# An antibody Fv against the TusC homolog of Aliivibrio fischeri

An arginine on a short helix was the most distinctive residue of this site on the TusC homolog of Aliivibrio fischeri. Asparagines and glycines lay close by, with hydrophobic patches farther out. Mutants of an antibody Fv directed at this surface were compared one at a time with the running best, which at first was the starting design. All structures and effects on binding described here were predicted by computation, and none was measured in an experiment.

Target sequence: MNRLGFVFQSAPHSTSKGREGLDAILAASAYSEDIQIFFIGDGVLQLLKNQEPEKILSRDYISGFKMLELYDLEEIFVCQNAMGNRGIKEEYLLIDVDSISNKDINEKLSQCDQIMVF

Starting design: VH: EVQLVESGGGLVQPGRSLRLSCTASGFTLEDYEMSWVRQAPGKGLEWVAEIMKFGPLVHTEYAESVKGRFTISRDDSKSIVYLQMNSLRTEDTALYYCTRGSQLTSGKSSDDEYTMQVWGKGTTVTVSS VL: DIQMTQSPSSVSASVGDRVTITCRASQSINILLNWYQQKPGKAPKLLIYAADDLQSGVPSRFSGSGSGTDFTLTISSLQPEDFASYFCQQGITAPYTFGGGTKVEME

Predicted starting complex, target first:
Amino acid sequence: MNRLGFVFQSAPHSTSKGREGLDAILAASAYSEDIQIFFIGDGVLQLLKNQEPEKILSRDYISGFKMLELYDLEEIFVCQNAMGNRGIKEEYLLIDVDSISNKDINEKLSQCDQIMVF
Amino acid sequence: EVQLVESGGGLVQPGRSLRLSCTASGFTLEDYEMSWVRQAPGKGLEWVAEIMKFGPLVHTEYAESVKGRFTISRDDSKSIVYLQMNSLRTEDTALYYCTRGSQLTSGKSSDDEYTMQVWGKGTTVTVSS
Amino acid sequence: DIQMTQSPSSVSASVGDRVTITCRASQSINILLNWYQQKPGKAPKLLIYAADDLQSGVPSRFSGSGSGTDFTLTISSLQPEDFASYFCQQGITAPYTFGGGTKVEME
């Protein structure tokens, strides 16, 4: 089993890490059958829709996360604390995700063979 | 009942160190993001630091005013959050609150549920020569 | 860091008055703004999250509005227990900065 975990923890626009992580996932999807993707802390902002006239911190690559759906990457998890602290509902996000607890994230990360952090 | 109790405050001279503790009860600390917020006497609120831990992954953030001097940490088995404060300055004088963040427990419905944000009573740090 | 500018810094008001407090962010924070109430000697209490969602147990006389950079907290009919300080806080990114506060005091 070769399970890859991709963790996003950085806000959009302030770094290139969100784009680098997305590119890494899409490249890895050609060679791995088992990819899990996690958004924690400020990383959840990378998925936030523009639900008001303006207001996504970086618009250049956020729609790129829609590509995860096109590649049938379905194991996409967000931290319940990151959502709760920010008042974010799952309906505010660009893609379908599972909001899961710290315990569940810990269990899933412990099962990953490799973890890459962005 | 969910409670946060801070301790370890006191009077110290500039340049010295203190370690604050936040003892949590009534919930599983491991499941929550924890933070420190301070309030100088007669002043507003200032967010200080946060910590979240997922197995080997530890995520911390700090206010610019304390970065490099303060370290937040946690011992989930003892249900305690710490704030190690080094190189203290007079502007660090404040009442320090420990806080538990909210969790989204129901994200897909109009009846979204969030766990309550919780604050302690605070512990006072006075930095004075 | 996102600077939060809150106004007014204080307001004198009477029971029954409508009180409006504003908060402006130095850059867009979407709807991710919290409002807190703090009474003397007590920890802050969350009133409103996500700009306009009332926390459980908060009276309906409190309401919030706004998005982007401009936000408003309104108390439609001030009650004796509402004399307190009020703070906004952006919740979009660390450091989660607070506004300077508004003290609502009895005239």

The prefixes H: and L: mark the antibody's heavy and light chains, and residues without a prefix belong to the target. Numbering is sequential along each chain.

## The heavy-chain loops and the edge of CDR-L3

The first mutant combined H:Q103T with L:T93S. In CDR-H3, H:Gln103 lay against Gln80 and Asn81, while L:Thr93 in CDR-L3 formed a hydrogen bond with Asp42. The pair was predicted to be neutral and was not kept. H:Thr103 covered the same residues as the glutamine, whereas L:Ser93 only grazed His13 and Asp42. A shorter polar side chain seemed adequate at H:103, although opposing effects of the two mutations could have cancelled.

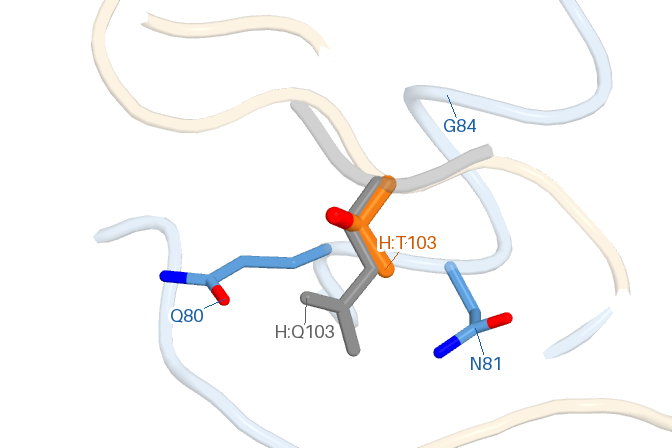
H:Q103T is shown with the old side chain in gray, the new one in orange, and target residues Gln80, Asn81 and Gly84 in blue. Only one of the repeated predictions is pictured each time, with dashes for its possible hydrogen bonds; a bond that most other predictions lack is treated as absent in the text.

H:K53S shortened a CDR-H2 lysine that made only glancing contact with Asn102. Predicted affinity hardly moved, so the lysine stayed. The serine was just as marginal a partner for Asn102, suggesting that neither length nor positive charge mattered much here.

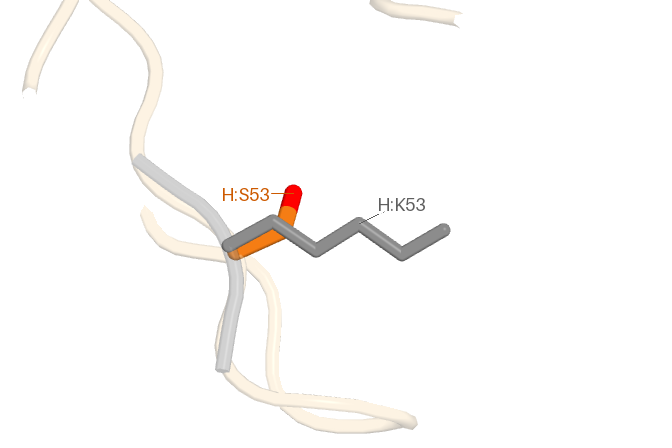
H:K53S is shown with no target residue near enough to be drawn.

Next door, H:F54M replaced a ring that rested on Ile40, Cys79, Asn102 and Ile105. This mutant ranked level with the running best and was set aside. Methionine reached the same residues, so this largely nonpolar patch appeared to accept a flexible hydrophobic chain as readily as an aromatic ring.

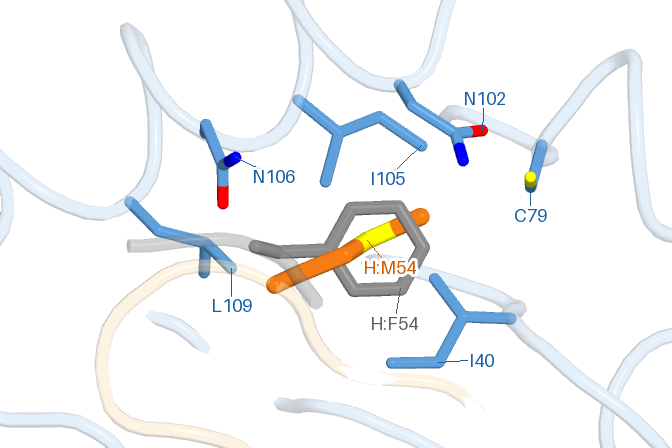
H:F54M is shown with target residues Ile40, Cys79, Asn102, Ile105, Asn106 and Leu109.

H:L104H altered a CDR-H3 leucine whose side chain touched Met83 and whose backbone was hydrogen-bonded to that of Gln80. The mutation was predicted to leave the stability of the complex about the same, and leucine was retained. Histidine preserved both interactions, reached Lys89 and formed a hydrogen bond to the Ile88 backbone, while its own backbone bonded to Ser99. The added bonds may only have repaid the cost of taking polar groups out of water.

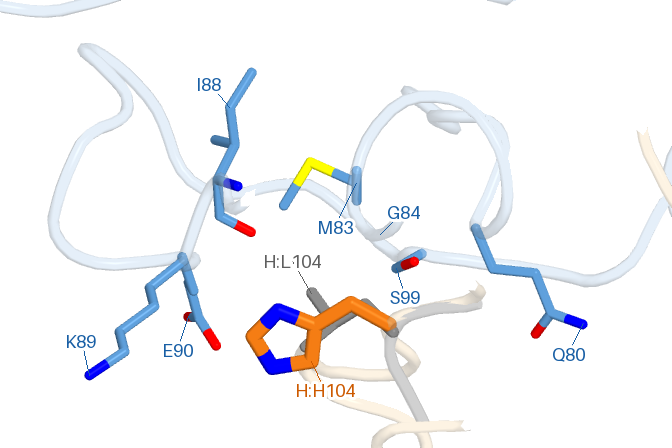
H:L104H is shown among target residues including Gln80, Met83, Ile88, Lys89 and Ser99.

## The light-chain rim and the heavy-chain core

In CDR-L1, L:I31P exchanged an isoleucine that leaned on Tyr92. Predicted affinity rose slightly, and the mutant became the running best. Proline still met Tyr92, but the antibody shifted on the target. H:Glu33 traded its contacts with Asn81 for a salt bridge to Arg86, and H:Glu50 came close to the like-charged Asp42. Proline may have helped by stiffening the loop, though the contacts offered no clear explanation.

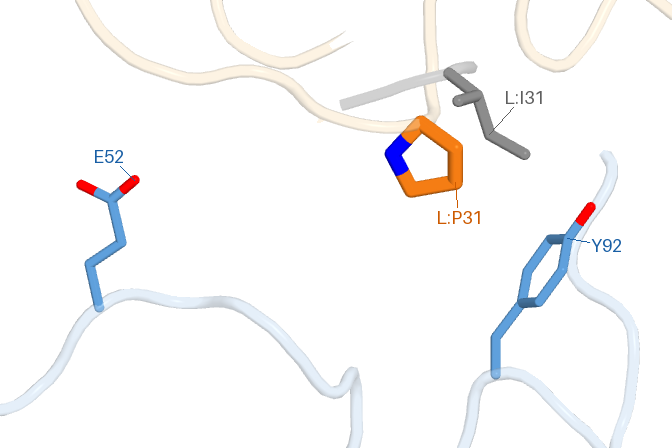
L:I31P is shown with target residues Glu52 and Tyr92.

H:V58E and H:Q103L were introduced together. H:Val58 in CDR-H2 scarcely reached Gln9, whereas H:Gln103 now lay against Asn81 and shared a hydrogen bond with it. The combination was predicted to be strongly deleterious and was dropped. The mutant could not be placed reliably on the target, leaving its contacts unknown. Leucine lacks the polar group that glutamine and the tolerated threonine both offer, but the new charge at H:58 could equally have been responsible.

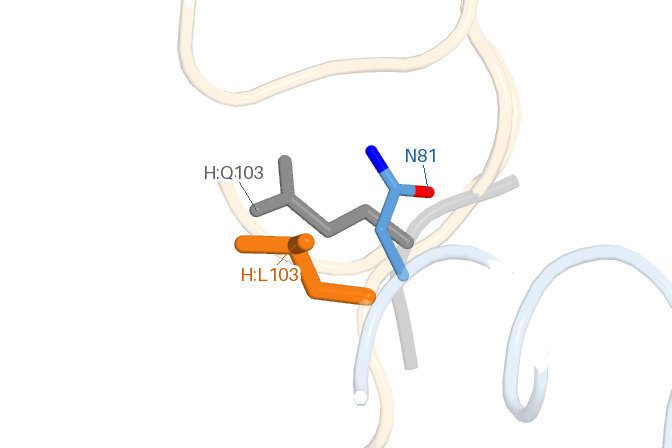
H:Q103L is shown beside target residue Asn81.

Another mutant paired L:N30Y with L:Y96F. In the running best, L:Asn30 had no persistent partner on the target, and L:Tyr96 was hydrogen-bonded to Asp42. The mutant ranked higher, and both mutations were carried forward. L:Tyr30 settled against Leu48 and L:Phe96 against Arg86. The pose shifted again, returning H:Glu33 from Arg86 to Asn81 and separating H:Glu50 from Asp42. Added nonpolar contact and relief of charge repulsion were both plausible causes, and neither mutation could be credited alone.

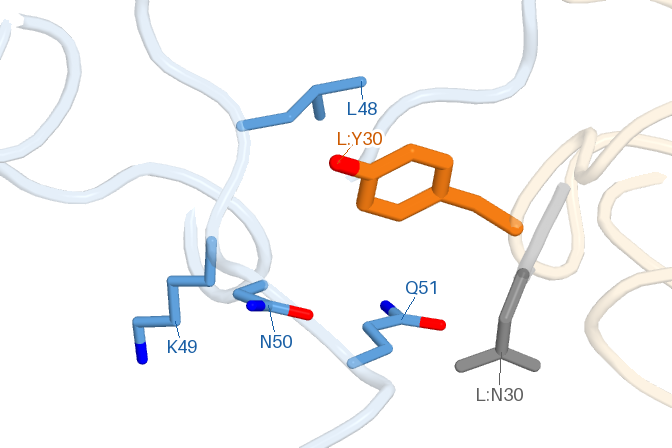
L:N30Y is shown with target residues Leu48, Lys49, Asn50 and Gln51.

## The asparagine cluster

H:E33N changed the CDR-H1 glutamate that contacted Asn81, bonded to it through the backbone, and made a side-chain hydrogen bond with Asn85. Predicted affinity fell steeply, so the glutamate remained. No dependable pose emerged for this mutant. Asparagine is shorter and uncharged, and it may have been unable either to reach Asn85 or to replace the attraction to Arg86 seen in some poses.

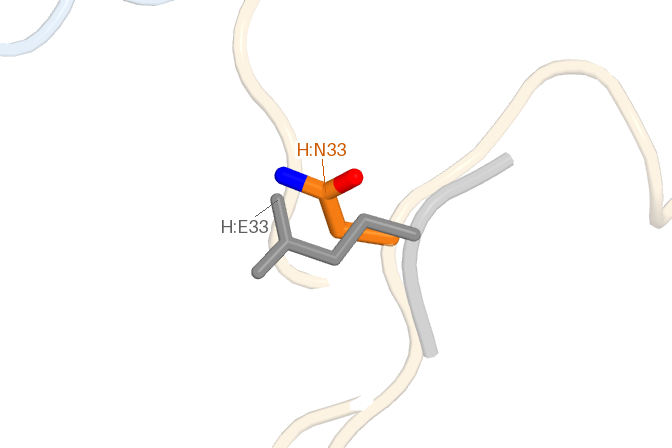
H:E33N is shown with the old binder laid onto the new pose and no target residue close enough to be drawn.

In CDR-H2, H:M52E replaced a methionine that lay across Asn81 and Asn102. The mutation was predicted to stabilize the complex and joined the running best. Glutamate maintained that packing and added hydrogen bonds to both asparagines. Nearby, H:Asp31 gained a bond to the Lys103 backbone, while H:Gly55 lost its backbone bond to Asn106. The likely advantage was chemical complementarity, since a carboxylate accepts hydrogen bonds from amides far better than methionine's sulfur does.

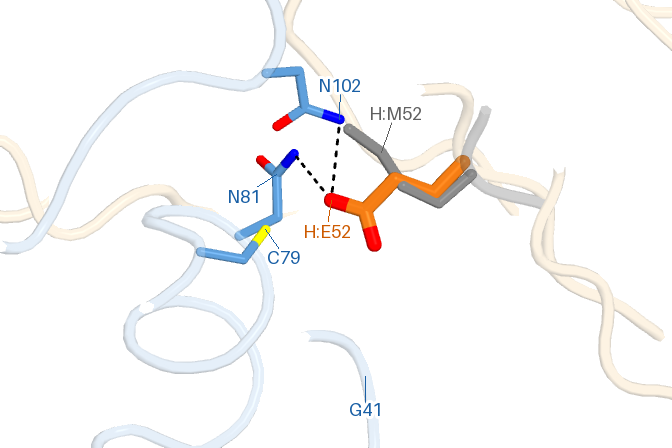
H:M52E is shown with target residues Gly41, Cys79, Asn81 and Asn102.

## The hydrophobic flanks

L:I92L moved the branch point of a CDR-L3 residue that touched Leu45 and used its backbone to hydrogen-bond with Arg86. The ranking was essentially unchanged, and isoleucine was kept. Leucine reproduced both interactions, as might be expected when one needs only a nonpolar side chain and the other involves the main chain.

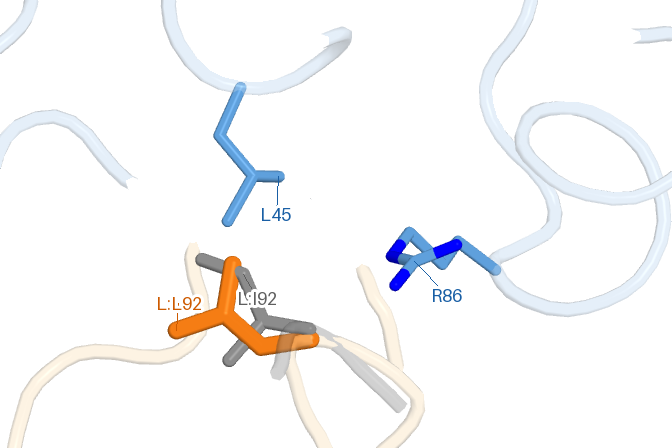
L:I92L is shown with target residues Leu45 and Arg86.

H:L57I made the reverse exchange in CDR-H2, where the leucine by now only brushed Ile40. Its predicted effect was neutral, leaving the running best as it was. Isoleucine skimmed Val7, Ile40, Leu109, Ile115 and Val117 without seating firmly on any, which probably buried too little surface to matter.

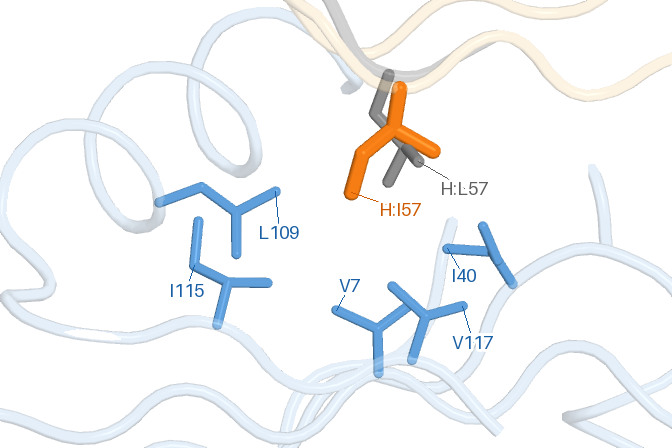
H:L57I is shown with target residues Val7, Ile40, Leu109, Ile115 and Val117.

L:Y30I and L:F96Q were then combined. L:Tyr30 had spread over Leu48, Lys49 and Tyr92, with a hydrogen bond to the Lys49 backbone, and L:Phe96 lay against Arg86. This mutant ranked far lower and was discarded. L:Ile30 retained only Leu48, and L:Gln96 found no lasting contact. The rings apparently supplied a reach and a broad face that their replacements lacked, although the loss could not be divided between the two positions.

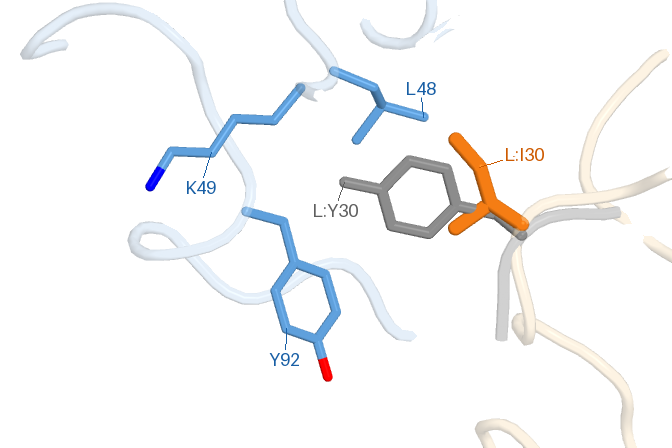
L:Y30I is shown with target residues Leu48, Lys49 and Tyr92.

H:F54N came with H:L57S. H:Phe54 still occupied the patch formed by Ile40, Cys79, Asn102 and Ile105, with H:Leu57 at the fringe of Ile40. Together the mutations were predicted to destabilize the complex severely, and neither was adopted. H:Asn54 touched Ile40 and bonded to the Gly41 backbone but gave up the rest of the patch, while H:Ser57 made faint contact with Gln9. The pose shifted, and H:Glu33 lost its hydrogen bond to Asn85. Since methionine at H:54 and isoleucine at H:57 had each been tolerated, the loss of hydrophobic bulk from this loop was the likely cause.

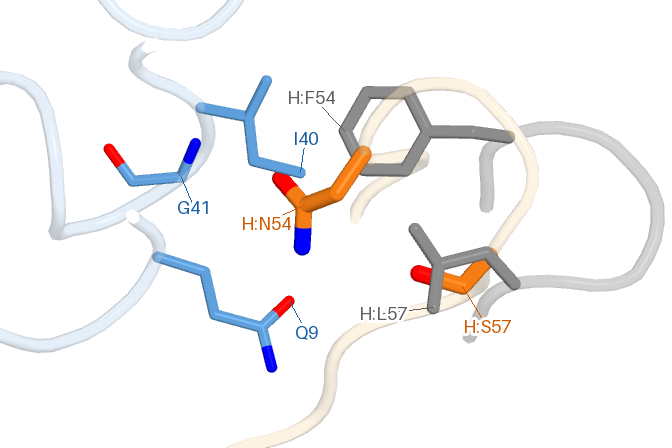
H:F54N and H:L57S are shown near target residues Gln9, Ile40 and Gly41, with the old binder laid onto the new pose.

## The helix beneath CDR-H3

H:S102G involved a serine that sat against Gly84 while its backbone hydrogen-bonded with Asn85. Predicted affinity fell, and the serine stayed. Glycine still bonded to Asn85, but the bond between their main chains and the Gly84 contact disappeared. H:Tyr114 also lost contact with Gly84. A small side chain probably filled the space over this target glycine, and removing it may also have loosened the loop.

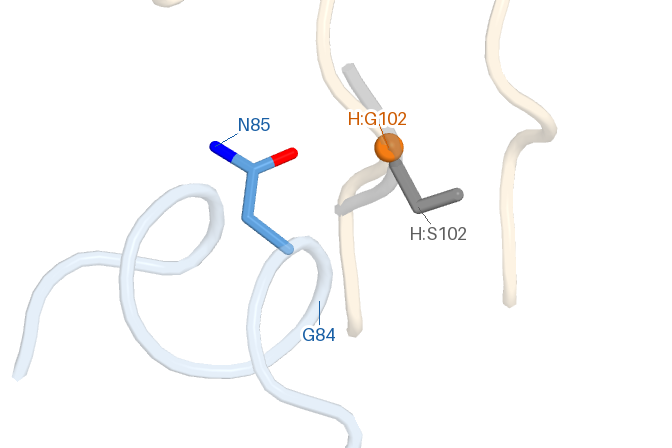
H:S102G is shown with target residues Gly84 and Asn85.

## The interface as a whole

The best design overall carried H:M52E, L:N30Y, L:I31P and L:Y96F. It ranked far higher than the starting design, although its interface was predicted with only moderate confidence.

Final design: VH: EVQLVESGGGLVQPGRSLRLSCTASGFTLEDYEMSWVRQAPGKGLEWVAEIEKFGPLVHTEYAESVKGRFTISRDDSKSIVYLQMNSLRTEDTALYYCTRGSQLTSGKSSDDEYTMQVWGKGTTVTVSS VL: DIQMTQSPSSVSASVGDRVTITCRASQSIYPLLNWYQQKPGKAPKLLIYAADDLQSGVPSRFSGSGSGTDFTLTISSLQPEDFASYFCQQGITAPFTFGGGTKVEME

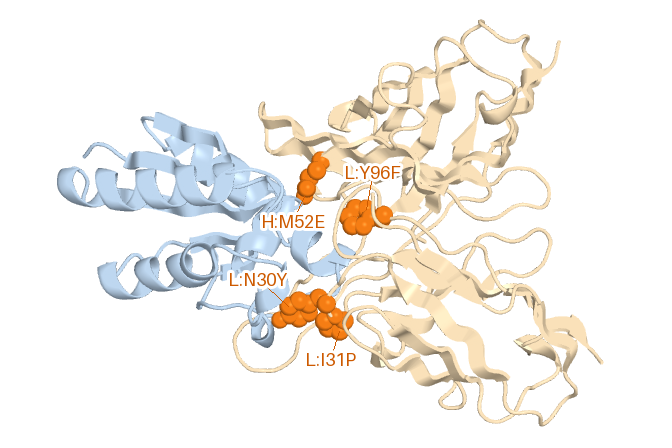
The final complex is shown with the target in pale blue, the binder in pale orange, and side chains that differ from the start as orange spheres.

The predictions favored a polar center with hydrophobic flanks. At the center, they preferred glutamates at H:33 and H:52 to accept hydrogen bonds from Asn85, Asn81 and Asn102, with serine at H:102 over Gly84. On one flank, they favored a large nonpolar residue at H:54, either phenylalanine or methionine. On the other, they favored tyrosine at L:30 against Leu48 together with phenylalanine at L:96 against Arg86, and slightly preferred proline at L:31.

Positions H:53, H:57, H:104 and L:92 tolerated the single mutations tried, without predicted gain. The predictions argued against asparagine at H:33 and glycine at H:102. They also disfavored three paired changes: small polar residues at H:54 and H:57, loss of the rings at L:30 and L:96, and glutamate at H:58 with leucine at H:103.